# Substitutions in a nanobody against CheW

The target is the chemotaxis protein CheW from Bacteroidota.

Target sequence: MENQKTVEINSYLIFKIGEEEFAAHASKVQRILELQPITTIPKAQKYMKGVINLMGKVLPVIDARSKMGLPEKEPDNNTCIIVLEIKKGLRVVETGIIVDSVQSVIEIQKQEIQDPPALGVEVNTDFIHGLVKQDDKFIMILDVDNVFSTEEVVKLKEVSEDEPIEEVEKVHED

Starting nanobody, numbered sequentially along the chain: QVQLVESGGGLVQVGGSLRLSCVVSGSISSLFEIGWYRQAPGKRREMVADITVGGNINYAGSVKGRFTISRDNAKKTSYLQMNNVKPEDTGVYYCRLMLSRAYWGQGTQVTVSS

The two are predicted to dock like this:
């Protein structure tokens, strides 16, 4: 009856950026897209790949590697886009994040989540909600709403509200 | 490895009903993004319905109110209930699982006849 209506409270999408595994709460994941051609935006920040048309809306697309300061990687068959909903103050914006791969959806209980270790004070971890140990590896749980600064969210919203990509090739069937 | 097998296609009369099934096997989680696409002769493959990781359900406008998608995560199975079918519903129906990449079934033919 009711067990299929909502996202389970502890469900997380697991994905890779570089060699590290990250998690985002499933409620923040709007959908997962195959990599597709991206329309570049002039004068955009380096991590801003551009925009795509998602169901008639302009979706800004971010390169997660570039955002995290990692070397760029040529896309492969595992490269995909995760569409996240970001809430920052009164602003709500969707953005696509290019990641190296999506691994699985798993359940992570709140008591399994550990505080981030102090792995050196030079590492900014404001966007890390916590860590989960899986055998010999850690999965970094993102605080999705803090991955971007307030200024960055404003820019994402401005890009999303720019003129929509016109669909000039509307196909009329014979 | 991930494999998808569709079943339930066939011949159905206009206004009739048909239920498609997609069984997913392999090493996967119990929660995933899964959907149904179709391809009519001479046309591009189009989305019919999907269920996102977060549990949201989306339908193409052409099938809304007539088709219902569901999934049973324990059985790793998705269903597409097709009601009040029309001739334009004829085509090959594919199940699609989205993880890091799309995985597709081989498709099942649905033919709507008068």
């Amino acid at each position: 009856m009711e067990n299929q209506k909502t996202v389970e409270i502890n469900s997380y999408l697991i994905f890779k950026i570089g060699e590290e595994e990250f998690a985002a709460h499933a409620s923040k994941v709007q959908r997962i897209l195959e990599l597709q051609p991206i329309t570049t935006i002039p004068k955009a920040q380096k991590y801003m790949k551009g925009v795509i048309n998602l169901m008639g809306k302009v979706l800004p697309v971010i390169d997660a590697r570039s955002k995290m300061g990692l070397p760029e990687k040529e896309p492969d068959n595992n490269t995909c886009i995760i569409v996240l909903e970001i809430k920052k103050g009164l602003r709500v914006v969707e953005t696509g994040i290019i990641v190296d791969s999506v691994q699985s959806v798993i359940e992570i209980q709140k008591q399994e989540i550990q505080d981030p270790p102090a792995l050196g004070v030079e590492v900014n971890t404001d966007f890390i909600h916590g860590l989960v140990k899986q055998d010999d590896k850690f999965i970094m749980i993102l605080d999705v709403d803090n991955v971007f600064s307030t200024e960055e969210v404003v820019k994402l919203k401005e890009v999303s509200e720019d003129e929509p990509i016109e669909e000039v090739e509307k196909v009329h069937e014979d | 490895q991930v494999q998808l097998v569709e079943s339930g296609g066939g011949l159905v009369q206009v206004g009739g009903s048909l239920r498609l099934s997609c069984v997913v096997s392999g090493s996967i989680s119990s929660l995933f993004e899964i959907g149904w696409y179709r391809q009519a002769p001479g046309k591009r493959r189009e989305m019919v319905a999907d269920i996102t990781v977060g549990g949201n359900i989306n339908y193409a406008g052409s099938v809304k109110g007539r088709f219902t998608i569901s999934r049973d995560n324990a059985k790793k199975t998705s269903y597409l209930q097709m009601n009040n079918v029309k001739p334009e519903d004829t085509g090959v129906y594919y199940c699609r699982l989205m993880l890091s990449r799309a995985y597709w079934g081989q498709g099942t033919q649905v033919t709507v006849s008068s």

All structures and binding effects described here are predicted by computation rather than measured.

## S29K

Binder Ser29, in CDR1, hydrogen-bonds to the backbone of target Val105. As a result of S29K, predicted affinity increases, and this variant becomes the parent sequence.

Lys29 makes no lasting contact, but binder Ser100 gains a hydrogen bond to the backbone of target Asn78. The benefit may therefore be indirect.

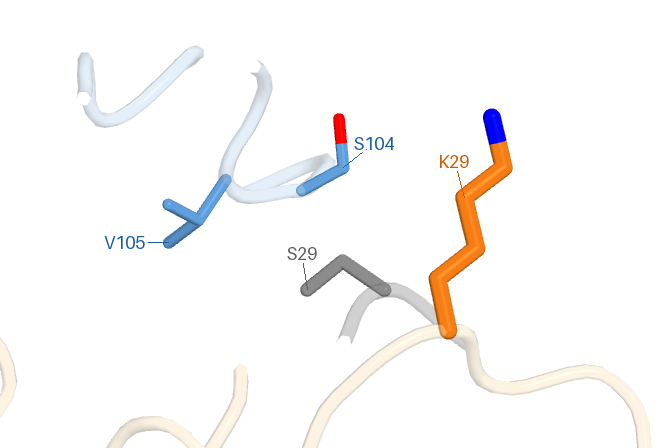
S29K beside target Ser104 and Val105, with the old side chain gray, the new one orange and target residues blue. In every panel, a dashed line is a polar contact in that particular model; the text counts only contacts that most of the models share.

## N58Y, L99G and S100L

In CDR2, Asn58 grazes target Arg31. In CDR3, Leu99 brushes target Ile32 and Val102, while Ser100 hydrogen-bonds to the target backbone at Asn78 and Val102. If the binder undergoes these substitutions, its complex is expected to form far less readily, so the parent sequence stays.

No reliable binding pose emerges. Losing the serine hydroxyl or loosening the loop with glycine could be responsible.

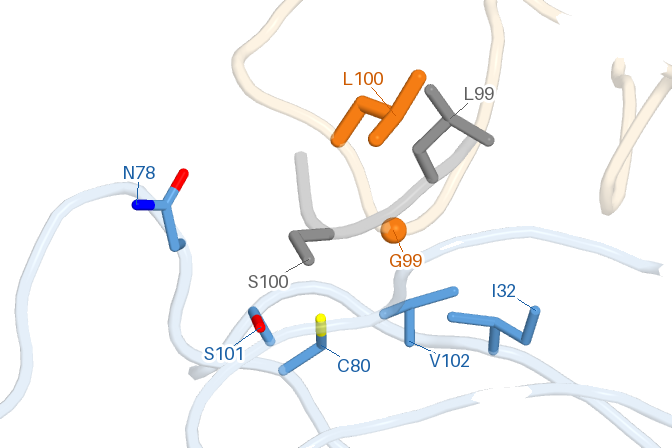
S100L and L99G with target Ile32, Asn78 and Val102.

## D50Y, V53I and G55S

Within CDR2, Asp50 forms a salt bridge with target Arg31, Val53 rests against target Ala26, Val29 and Ile32, and Gly55 has no stable partner. This combination likely disfavors complex formation and is dropped.

The pose shifts. Tyr50 hydrogen-bonds to target Arg31, Ile53 reaches target Leu13 and Val105, and Ser55 skims target Thr6 and Val7. However, binder Glu33 loses its bond to the target Ile32 backbone, and binder Arg96 approaches Arg31. Trading a salt bridge for repulsion may outweigh the added packing.

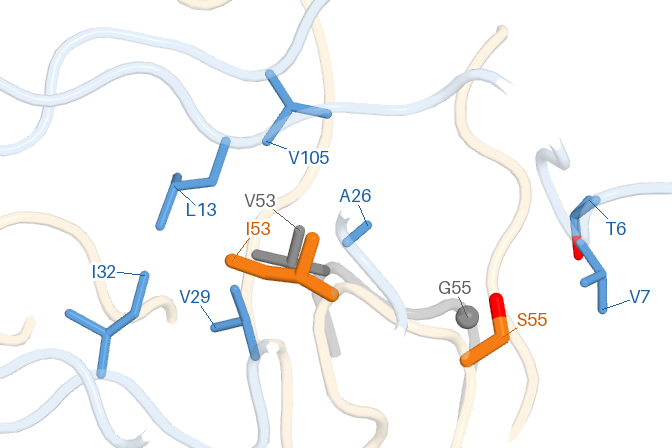
V53I and G55S with target Thr6, Val7, Leu13, Ala26 and Ile32.

## G54S, G55R and Y59W

Of these CDR2 residues, only Gly54 meets the target, lightly, at Ala26 and Val29. When you put the substitutions into the binder, modelled affinity holds, and the parent sequence is kept.

Ser54 bonds to the target Val29 backbone, Arg55 pairs with target Glu8, and Trp59 finds no partner. The new polar contacts may only repay the cost of displacing water.

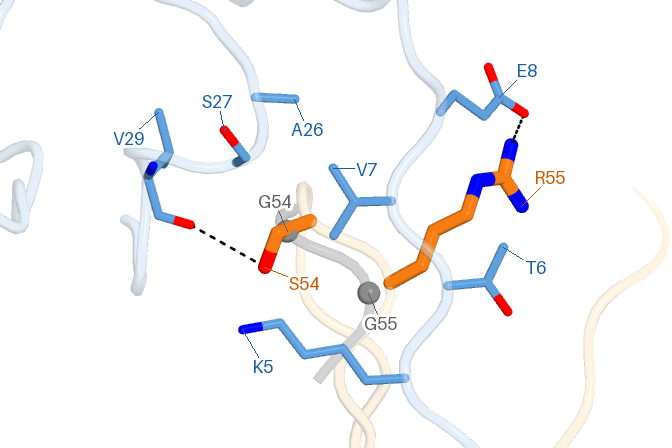
G54S and G55R with target Glu8, Ala26 and Val29.

## D50Q, S100H and R101A

Binder Asp50 pairs with target Arg31, Ser100 bonds to the target backbone, and its CDR3 neighbor Arg101 grazes target Glu34 and Asn77. As a result of these substitutions, computed affinity decreases sharply, and they are discarded.

The binder cannot be placed with confidence. Removing both a salt bridge and a small hydrogen-bonding side chain is a plausible cause.

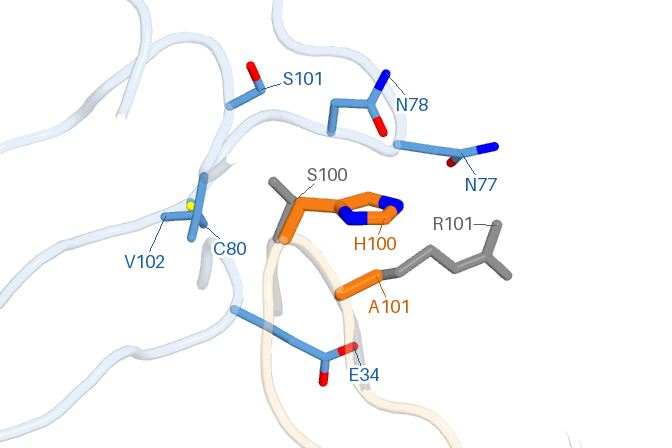
S100H and R101A laid onto the parent sequence's pose, near target Glu34, Asn78 and Val102.

## E33Q, T52L and N56R

Glu33 in CDR1 forms a salt bridge with target Arg31 and bonds to the target Ile32 backbone. In CDR2, Thr52 and Asn56 brush target Gln30, and Thr52 also skims Arg31. With these substitutions, the complex is predicted to form more readily, and all are carried forward.

Gln33 gives up the salt bridge but keeps the backbone bond and lies against target Arg31 and Ile32. Leu52 leans on Arg31, and Arg56 hydrogen-bonds to Gln30. Closer coverage of this target strand probably compensates for the lost charge pair.

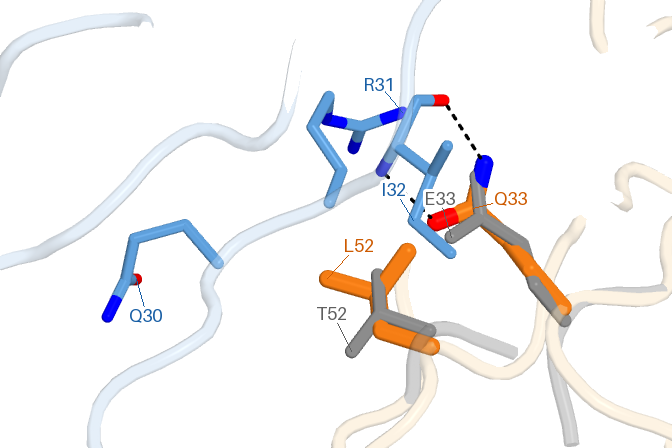
E33Q and T52L with target Gln30, Arg31 and Ile32.

## L99F

Binder Leu99 has only glancing contact with target Ile32 and Val102. L99F likely leaves complex formation unaffected and is not adopted.

Phe99 settles against target Gln103, a polar residue that may offer an aromatic ring little hydrophobic burial.

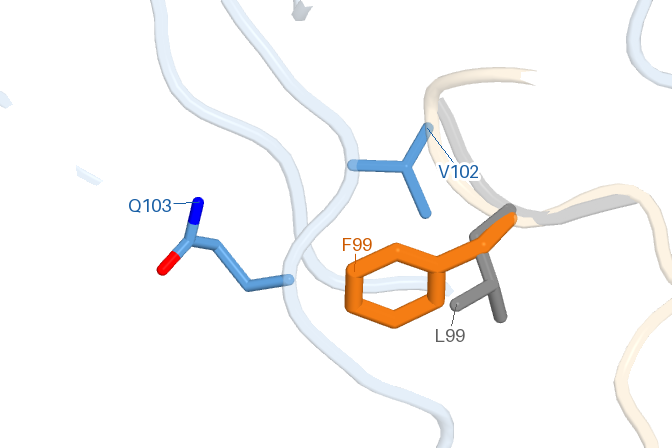
L99F with target Val102 and Gln103.

## L31V, V53I and G54T

Leu31 in CDR1 has no persistent contact. Binder Val53 sits against target Ala26, Val29 and Ile32, and Gly54 just reaches Ala26. When you put these substitutions into the binder, predicted affinity rises greatly, giving a new parent sequence.

The binder repositions. Val31 grazes target Val105, Ile53 only brushes target Ser11 and Ala26, and Thr54 presses against Ala26. Binder Phe32 trades target Val102 for Ala26 and Val29, Leu52 gains target Val29, and Ala102 releases target Glu34. The gain may come from better seating on this hydrophobic patch, though no single substitution can be credited.

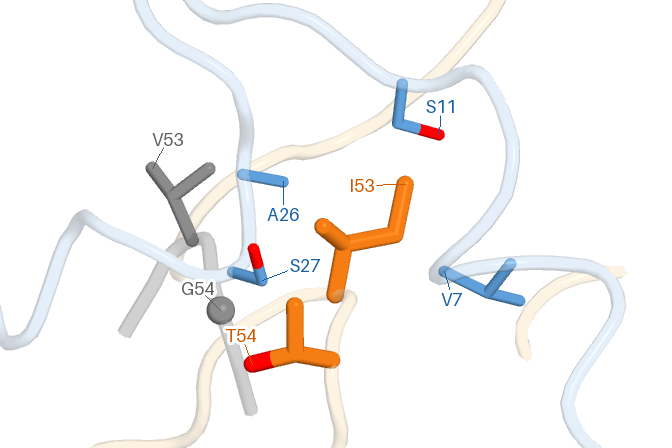
V53I and G54T near target Ser11 and Ala26, with the old binder laid onto the new pose.

## T54K

Binder Thr54 rests on target Ala26, a helical residue. As a result of T54K, modelled affinity decreases steeply, so threonine stays.

Lys54 merely skims target Val7 and Ala26. Binder Leu52 loses target Val29, and Ser100 loses its bond to target Asn78. A long, charged side chain seems to fit poorly here, disturbing even distant contacts.

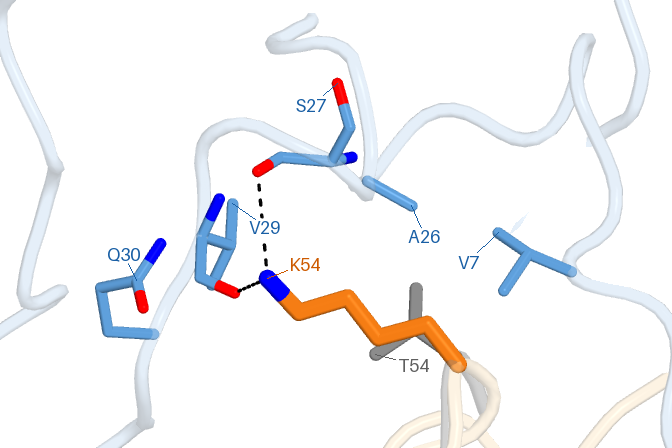
T54K with target Val7, Ala26 and Val29.

## F32R, Y59W and S100N

Phe32 in CDR1 nestles among target Leu13, Ala26, Val29, Ile32 and Val105. Binder Tyr59 grazes target Met55, and Ser100 bonds to the target backbone at Asn78 and Val102. If the binder undergoes these substitutions, the complex is expected to form much less readily, and none is kept.

The model gives no dependable pose. Placing arginine's charge in a hydrophobic patch is a likely cause, although losing Ser100 may contribute.

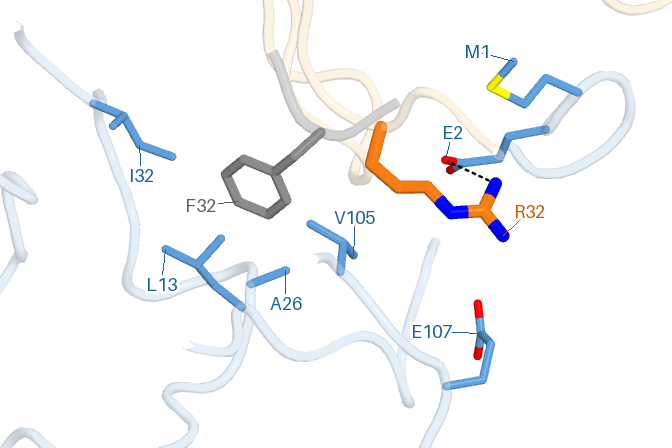
F32R with target Leu13, Ala26, Ile32 and Val105.

## F32W

Here binder Phe32, in that same patch, changes alone. F32W likely disfavors complex formation strongly, and phenylalanine remains.

The placement of the binder is again uncertain. Tryptophan is also aromatic, so its greater bulk and different shape are the probable obstacle.

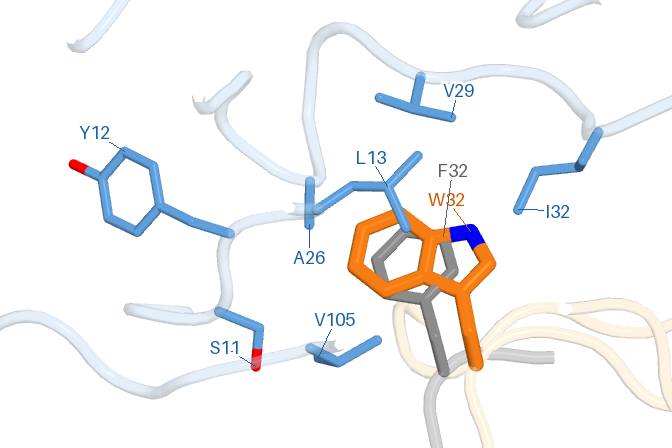
F32W with target Leu13, Ala26, Val29, Ile32 and Val105.

## R101F

Binder Arg101 now lightly contacts target Asn78. When you put R101F into the binder, computed affinity holds, and the parent sequence is unchanged.

Phe101 makes the same faint contact, suggesting that neither large side chain adds much to the interface.

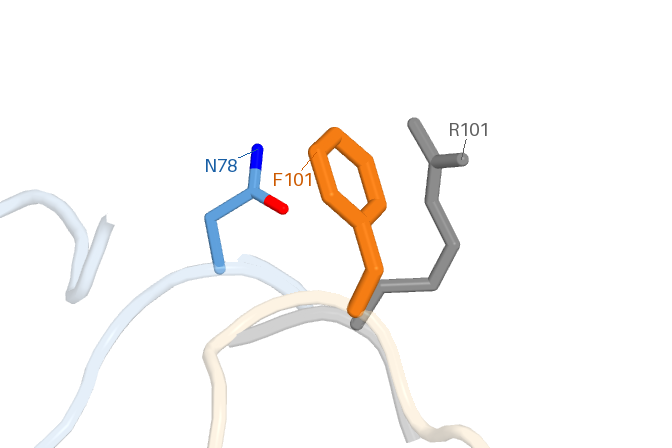
R101F with target Asn78.

## T54D and L99Y

Binder Thr54 lies against target Ala26, while Leu99 skims target Cys80 and Val102 through Ser104. As a result of this pair, predicted affinity decreases markedly, and both are set aside.

Asp54 only brushes target Ala26 and Ser27, as Tyr99 does target Val102 and Gln103. Binder Leu52, Asn58 and Ser100 lose packing with target Val29, Arg31 and Ser101, respectively. The resemblance to T54K suggests that charge at position 54 is costly, but Tyr99 may share the blame.

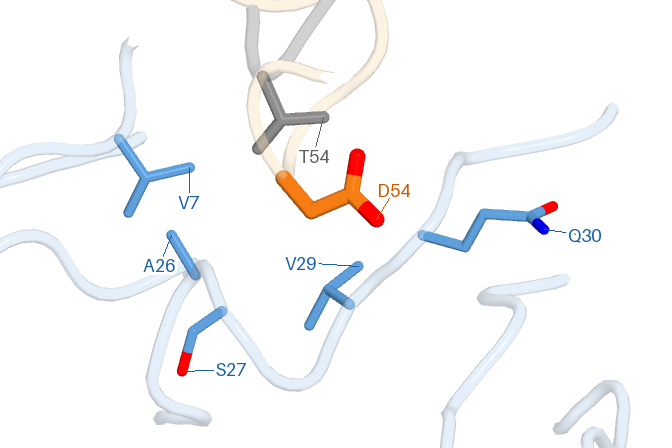
T54D with target Ala26, Ser27 and Val29.

## I53V, T54S and N58D

In CDR2, Ile53 grazes target Ser11 and Ala26, Thr54 leans on Ala26, and Asn58 lies against target Arg31. With these substitutions, the complex is predicted to form far less readily, so the parent sequence stands.

In a shifted pose, Val53 contacts target Ala26, Val29 and Ile32, Ser54 bonds backbone to backbone with Val29, and Asp58 pairs with Arg31. Yet binder Asp50 loses its salt bridge, Arg56 nears the like-charged target Arg31, and Phe32 leaves target Ala26 and Val29. The new contacts apparently displace more valuable ones.

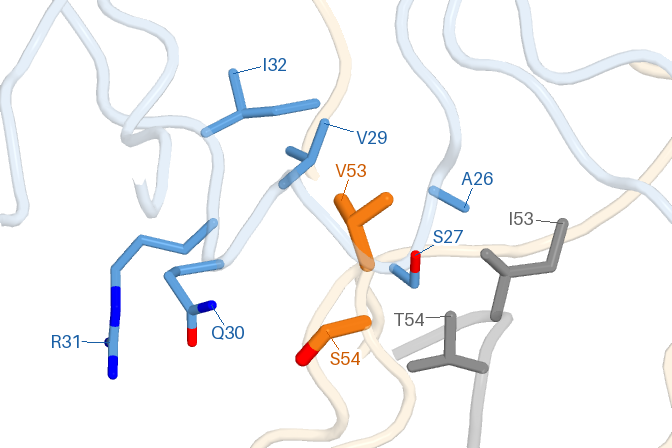
I53V and T54S near target Ala26, Val29 and Ile32, with the old binder laid onto the new pose.

## G55N and R101G

Binder Gly55 has no regular partner, and Arg101 just reaches target Asn78. Together, G55N and R101G likely favor complex formation, and both are retained.

Asn55 also lacks a stable contact, and Gly101 only brushes target Asn77 and Asn78. These contacts do not explain the gain.

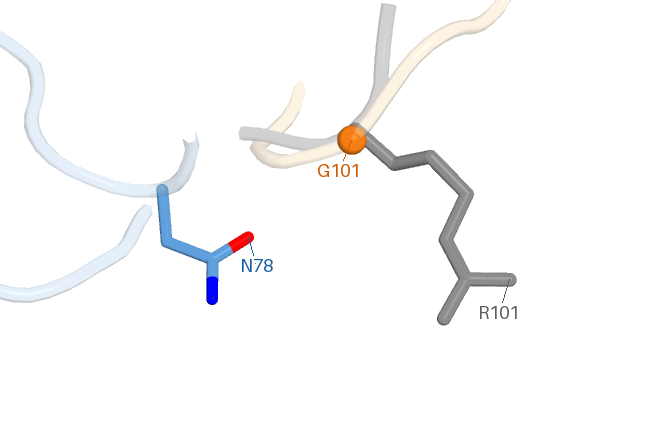
R101G with target Asn78.

## What this target wants from a binder

The best design carries S29K, L31V, E33Q, T52L, V53I, G54T, G55N, N56R and R101G. It has a confidently modelled interface and is predicted to bind far better than the starting nanobody.

Final sequence: QVQLVESGGGLVQVGGSLRLSCVVSGSIKSVFQIGWYRQAPGKRREMVADILITNRINYAGSVKGRFTISRDNAKKTSYLQMNNVKPEDTGVYYCRLMLSGAYWGQGTQVTVSS

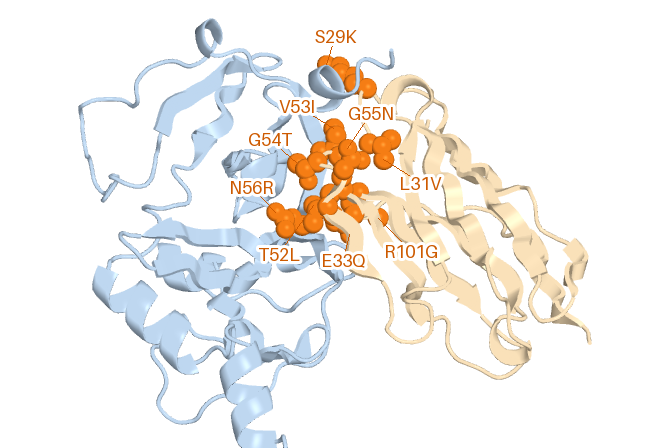
The final complex, with the target pale blue, the binder pale orange and side chains that differ from the start as orange spheres.

The predictions favor phenylalanine at binder position 32, against target Leu13, Ala26, Val29, Ile32 and Val105, with a compact, neutral threonine at 54 beside Ala26. Along the target strand from Gln30 to Glu34, they favor mixed chemistry: salt bridges from binder Asp50 to Arg31 and binder Arg96 to Glu34, hydrogen bonds from binder Gln33 and Arg56, and packing from binder Leu52, Asn58 and Met98. Framework Met47 meets target Met55, and a small serine at 100 ties CDR3 to the target backbone at Asn78 and Val102.

Binder positions 99 and 101 each tolerate phenylalanine without predicted gain. The models argue against extra bulk at 32 and charge at 54. Charge at 32 and replacement of Asp50 or Ser100 also look unfavorable, although that evidence comes only from combined substitutions.